# A minibinder against the helical face of a bacterial four helix bundle protein

A glutamate stands out on this face of the target, a bacterial four helix bundle protein. It follows a run of glycine, serine, alanine and glycine, so its charged side chain rises beside an unusually low stretch of helix. The binder was a 69-residue miniprotein that met this surface with two helices and their connecting loop. All structures and effects on binding described here came from prediction, and none from experiment.

Target sequence: MKHAFDYEKLDCYRLAVSVNRWFSRAGFPRGRSHLRDQGLRASDSVVCNIAEGCSKKGTVVGKSNLLTALGSAGECCAVLDCVSLSGSVEQQEKLRRIGAMLFKMSN

Starting binder: DEDELEEEAEDFLRIIFFDAGRFYKRLKRNGFSDEEIVRLVGPMLRFLLEVFEEVLEEESDDSHDHDHD

Backbone model:
């Protein structure tokens, strides 16, 4: 029987990729490219750390990956709080869902 | 059971704040201004606390001690 974790990983991963693609297309205000770069790097980190953490489920390293992804999701949210972008509220909602799933998976 | 949940919650909270501290240090290394750092760390902490609170509420609601609404 597959662990419920596998289904959570799939949803969490798809949401993380969706947020990542949104960041890559987002039009940040003039003078804010530094924040855009930070947000995009953080969103890359969310995706990569979910994938690695899930492949190493049940290990200390895998848990560390998932907690890193959680912190990176928070970084994405923080960047969006510092600028007013069309669609950013929807991305922040996705990031909160990602965060809750990551926290549960890291137990 | 409640003691184990509280210990797990404390451990996760500590890890989350540690990750926020690492974010602060990374921003310093990446050349962010102090003003930008203050603006970013606060919301990140808020995000992490909200996620943590939501998970704790879900675990409490799933226990056999859950009050009926």
């Amino acid at each position: 029987m597959k662990h419920a974790f596998d289904y959570e990983k799939l949803d969490c991963y798809r949401l993380a990729v969706s947020v990542n693609r949104w960041f890559s297309r987002a039009g940040f205000p003039r003078g804010r490219s530094h924040l855009r770069d930070q947000g995009l790097r953080a969103s890359d980190s969310v995706v990569c750390n979910i994938a690695e953490g899930c492949s190493k489920k049940g290990t200390v390293v895998g848990k560390s990956n998932l907690l890193t992804a959680l912190g990176s999701a928070g970084e994405c949210c923080a960047v969006l709080d510092c600028v007013s972008l069309s669609g950013s509220v929807e991305q922040q909602e996705k990031l909160r869902r990602i965060g809750a799933m990551l926290f549960k998976m890291s137990n | 059971d409640e003691d184990e949940l509280e210990e797990e919650a404390e451990d996760f909270l500590r890890i989350i704040f540690f990750d926020a501290g690492r974010f602060y240090k990374r921003l310093k290394r990446n050349g962010f201004s102090d003003e930008e750092i203050v603006r970013l760390v606060g919301p990140m902490l808020r995000f992490l606390l909200e996620v943590f609170e939501e998970v704790l509420e879900e675990e409490s609601d799933d226990s056999h001690d859950h009050d009926h609404d």

Each variant was made from the running best, initially the starting binder, and compared with it. All swaps refer to binder positions.

## The loop and the second helix

The first variant combined F32Y and F52L. In the loop, F32 had rested against target H34, L35 and Q38, while F52 in the second helix had met target F103. The variant ranked worse, and no reliable pose emerged. An added hydroxyl may have suited the loop contact poorly, or leucine may have covered F103 less well, but the two effects could not be separated.

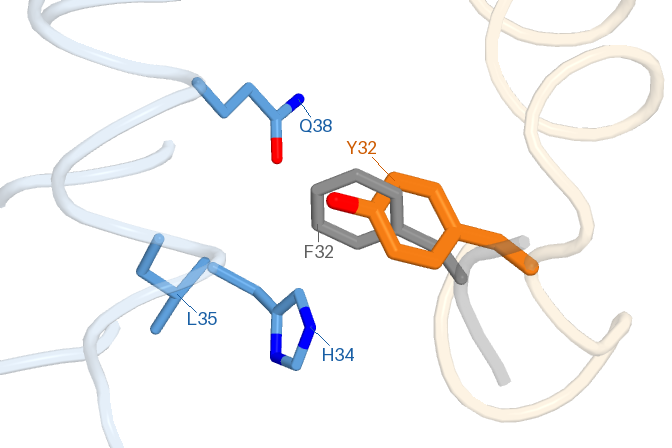
F32Y beside target H34, L35 and Q38, with the old side chain in gray, the new one in orange and target residues in blue. In every panel, a dashed line is a polar contact in that particular model; the text follows the consensus of the predictions, so the two can differ.

L40R and E59Y both lay in the second helix. L40 had nestled among target L35, A78, V79 and C82, whereas E59 had no lasting partner. Computed binding fell sharply. The binder's placement became uncertain, plausibly because a charge had entered a nonpolar patch, although the tyrosine may have contributed.

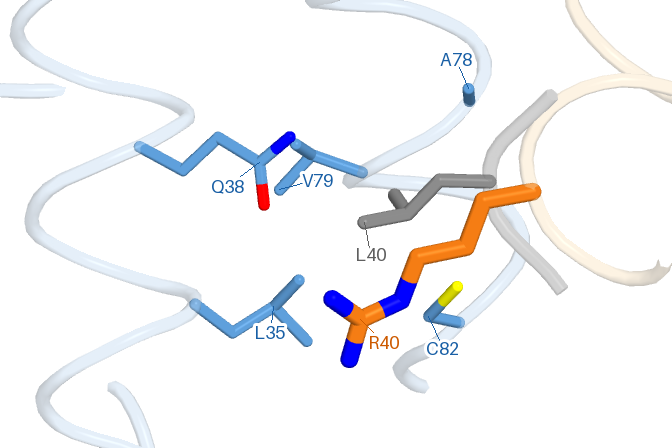
L40R with target L35, Q38, A78, V79 and C82.

E54P replaced a second-helix glutamate that only grazed target A100. The swap was predicted to be strongly deleterious, and the model settled on no clear complex. With so little contact to lose, the likely cause lay in the backbone: proline lacks the amide hydrogen that a helix needs for its hydrogen bonding.

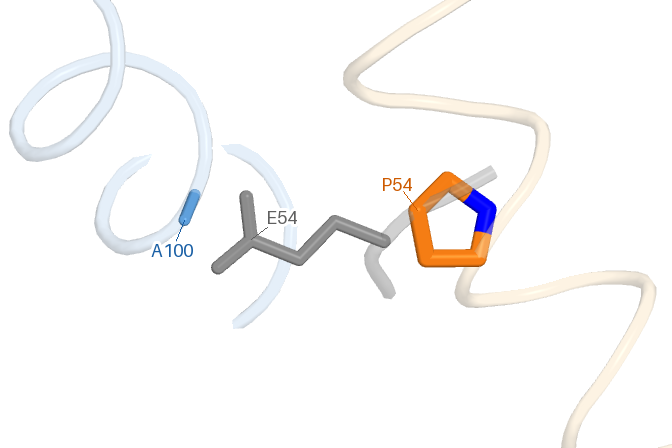
E54P near target A100.

## The first helix opposite target E75 and G71

R26K altered the first-helix arginine that formed a salt bridge with E75, the target's prominent glutamate. This variant ranked better and became the running best. Lysine kept the bridge, so the contacts did not explain the gain, though its smaller charged tip may have fitted more easily.

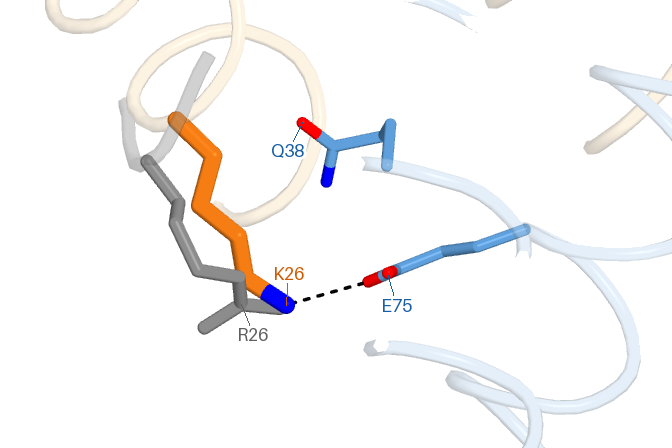
R26K with target Q38 and E75.

In the same helix, D19A shortened an aspartate that lay against target G71. Computed binding went up, and the swap was carried forward. Alanine only brushed the glycine. Removing a carboxylate that had no charged partner probably eased the approach to this flat surface, and alanine also favors helix formation.

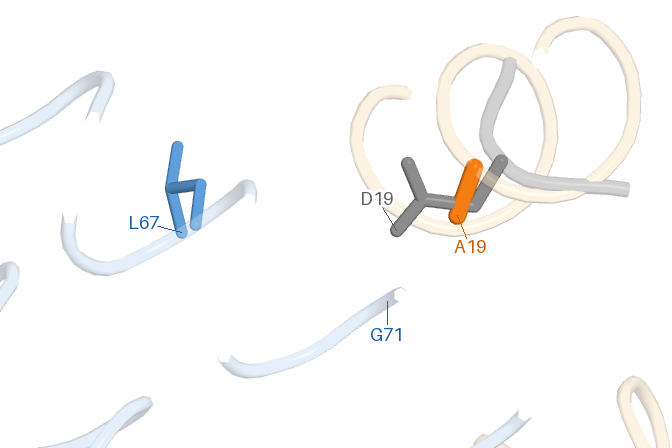
D19A beside target L67 and G71.

## Along the second helix

E36D was paired with L48P. E36 had made a hydrogen bond to target H34, and L48 had leaned on target L70. Together the swaps were predicted to weaken binding greatly, leaving no dependable pose. A mid-helix proline was the more obvious suspect, but the shorter aspartate might also have fallen short of the histidine.

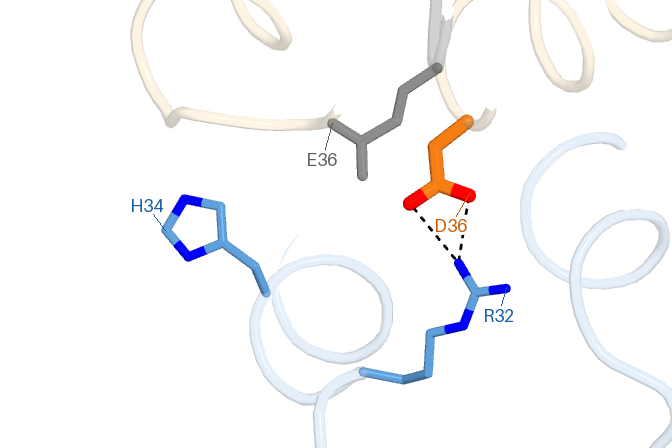
E36D near target R32 and H34.

The next variant carried L40Y and P43G, changing the leucine at target L35, A78, V79 and C82 and the proline resting on target A78 and D81. It ranked far worse. Tyrosine lost L35, reached E75 and hydrogen-bonded to Q38, while glycine scarcely met the proline's former partners. Binder E36 gained a salt bridge with target R32, but binder F12 and I15 left target F103, and I15 also left L67. The bulky ring, the flexible glycine or both may have shifted the binder at the expense of its distant contacts.

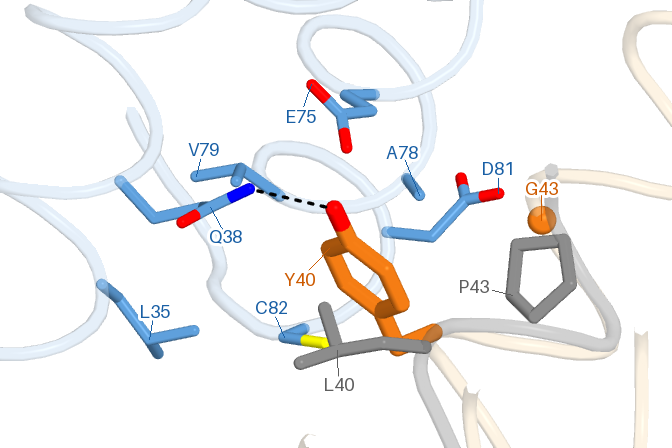
L40Y and P43G with target L35, Q38, E75, A78, V79, D81 and C82.

F12M and M44Q were tried together. F12, in the first helix, had touched target F103, and M44 had lain over target G71 and G74. The pair was computed to be favorable, and both swaps entered the running best. M12 held no steady contact, whereas Q44 stayed on G74 and hydrogen-bonded to the backbone of G71. Binder F18 and F23 gained contacts with target T68 and Q38, respectively, while binder E50 left target R96. Glycine leaves its backbone accessible, which may have suited the glutamine amide, but neither swap was tested alone.

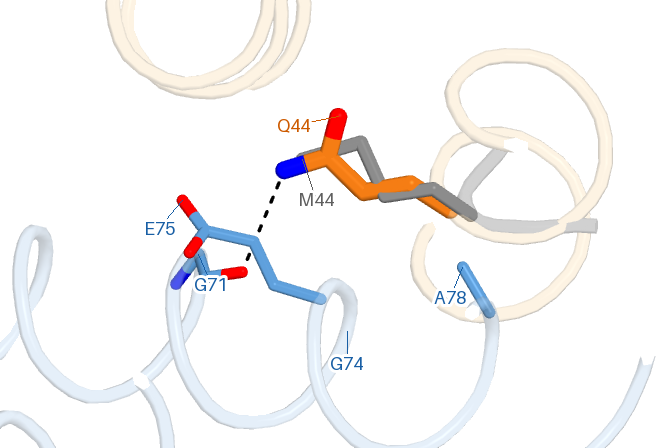
M44Q with target G71, G74, E75 and A78.

## Around target Q38 and D81

N30R changed a first-helix asparagine hydrogen-bonded to target Q38, and the accompanying E53P changed a second-helix glutamate with no regular partner. Computed binding dropped steeply. No trustworthy pose was found, which could have reflected crowding by the arginine or a helix disrupted by proline.

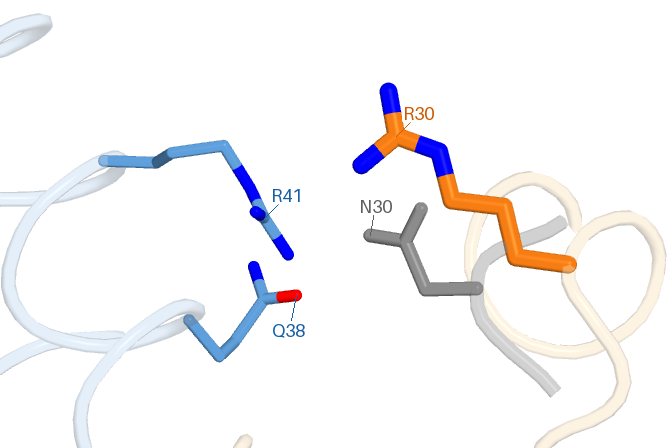
N30R near target Q38 and R41, with the variant laid onto the earlier design's pose.

N30R then appeared with P43A, again replacing the partner of target Q38, along with the proline on target A78 and D81. This combination was predicted to be neutral and was not kept. R30 preserved the hydrogen bond but approached the like charge of target R41, and A43 retained both of the proline's contacts. Binder E8 gained target F103 as F18 lost target T68. Since arginine was tolerated here, E53P was the likelier cause of the preceding drop.

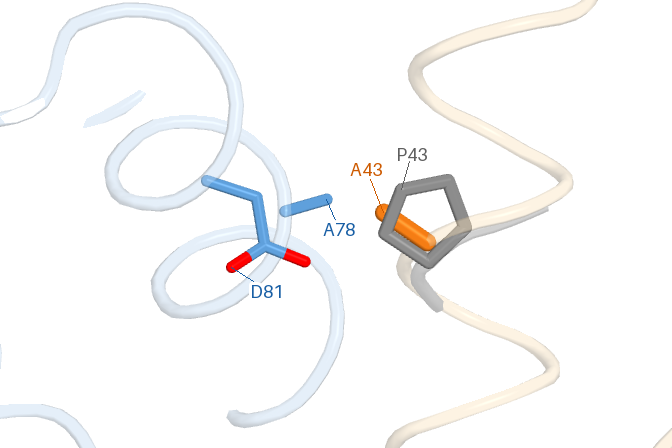
P43A against target A78 and D81.

R46K exchanged the second-helix arginine that formed a salt bridge with target D81. The ranking hardly moved, and the running best kept arginine. Lysine made no stable contact, suggesting that this bridge added little, as is common for ion pairs exposed to water.

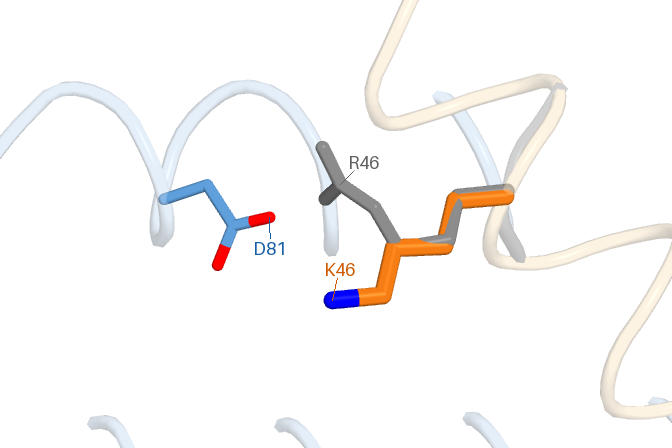
R46K near target D81.

## The nonpolar contacts and the rim

L27Y enlarged a first-helix leucine that sat against target Q38. The swap was computed to be highly unfavorable, and the binder had no well-defined position. The rigid ring was probably too large for a spot where binder F23, N30 and F32 also converged on that glutamine.

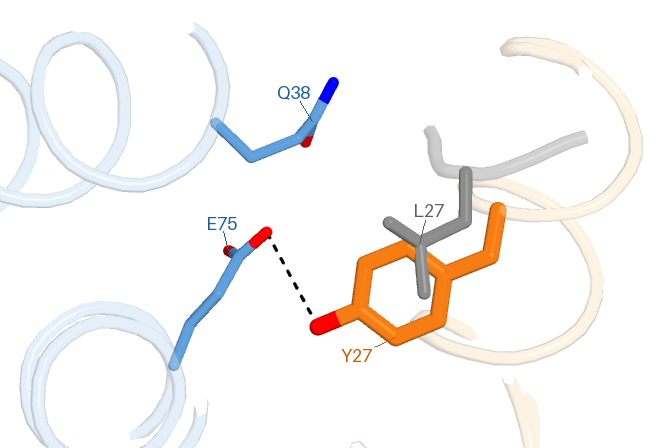
L27Y with target Q38 and E75.

L40V, with no accompanying swap, trimmed the leucine that contacted target L35, A78, V79 and C82. It ranked far worse and gave no convincing pose. Valine is nonpolar, but it is shorter and less comfortable in a helix. Taken with the arginine and tyrosine variants, this suggested that the patch required leucine's size and shape as well as its hydrophobicity.

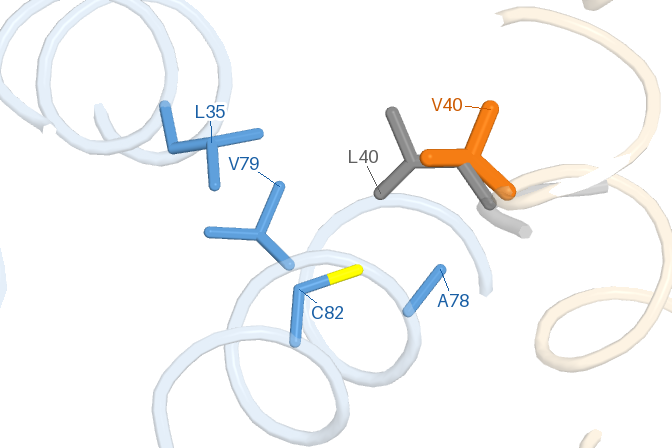
L40V among target L35, A78, V79 and C82.

F23N removed a first-helix ring that spanned target Q38, E75 and A78. A large loss of binding was predicted, and the docking was unresolved. A small polar amide presumably could not cover the alanine and the aliphatic stems of its two polar neighbors.

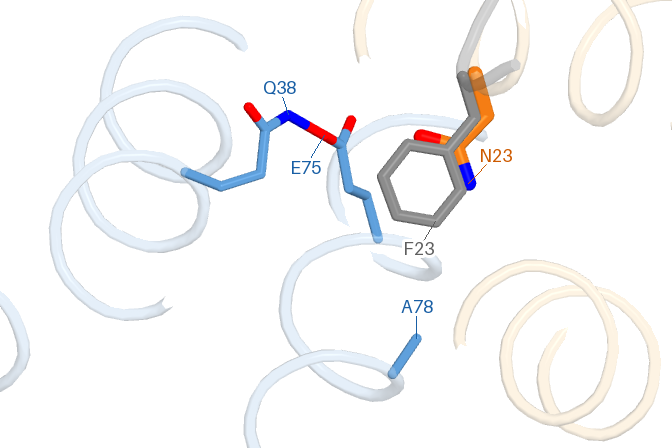
F23N with target Q38, E75 and A78.

Q44K was combined with F47Y in the second helix. Q44 had bonded to the backbone of target G71 and covered G74, while F47 had lain among target A73, G74, C77, L95 and R96. Computed binding went down substantially. Lysine still touched both glycines but lost the hydrogen bond. Tyrosine kept the ring's contacts, added L70 and bonded to the backbone of L95 and G99. Elsewhere, binder E8 met target F103, but F18 lost target T68, and F23 lost target Q38 and A78. Burying either the charge or the hydroxyl may have cost more than the new bonds returned.

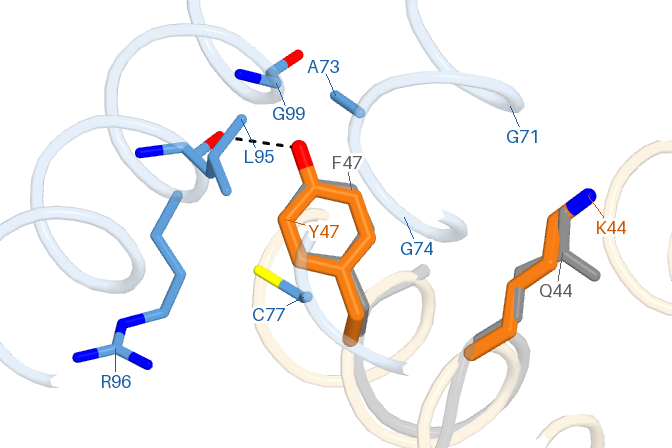
F47Y and Q44K with target G71, A73, G74, C77, L95, R96 and G99.

D11S changed a first-helix aspartate that had no persistent contact with the target. Computed binding was essentially unchanged, and the swap was not retained. Serine also stayed clear of the target, consistent with a position outside the interface.

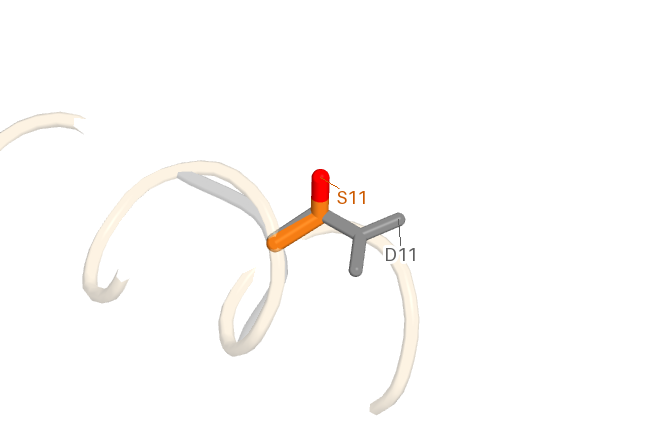
D11S, with no target residue close enough to be drawn.

## The design and its site

The best design overall carried F12M, D19A, R26K and M44Q. It ranked far better than the starting binder, and its interface was predicted with confidence.

Final binder: DEDELEEEAEDMLRIIFFAAGRFYKKLKRNGFSDEEIVRLVGPQLRFLLEVFEEVLEEESDDSHDHDHD

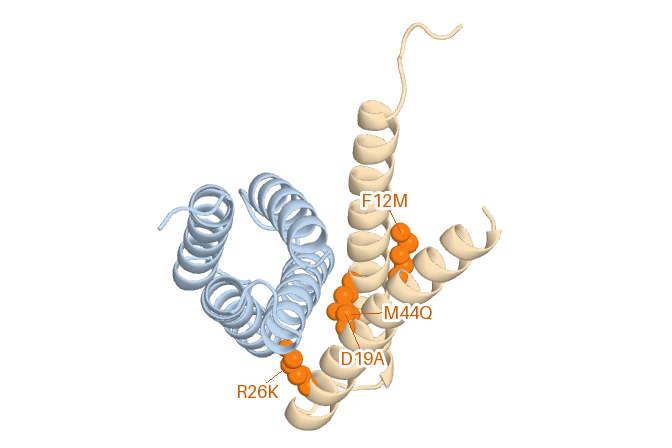
The final complex, with the target in pale blue, the binder in pale orange and side chains that differ from the start as orange spheres.

The predictions favored closely fitted nonpolar side chains at the heart of the interface: binder L40 on target L35, A78, V79 and C82, F23 across target Q38, E75 and A78, and L27 against Q38. Binder F32, F47, L48 and F52 supplied further packing, though they were changed only in pairs. I15, V51 and V55, never varied, helped cover the end around target F103.

Opposite target E75, lysine was preferred to arginine at binder position 26. Over the target's glycines, the predictions favored uncharged residues: alanine at 19 and, with the caveat that it arrived alongside F12M, a backbone-bonding glutamine at 44. Binder positions 11, 30, 43 and 46 appeared more permissive. The changes to avoid were new prolines in the second helix, departures from leucine at 40, a bulky ring at 27 and a small polar residue at 23. New hydrogen bonds that came at the expense of established packing were not rewarded.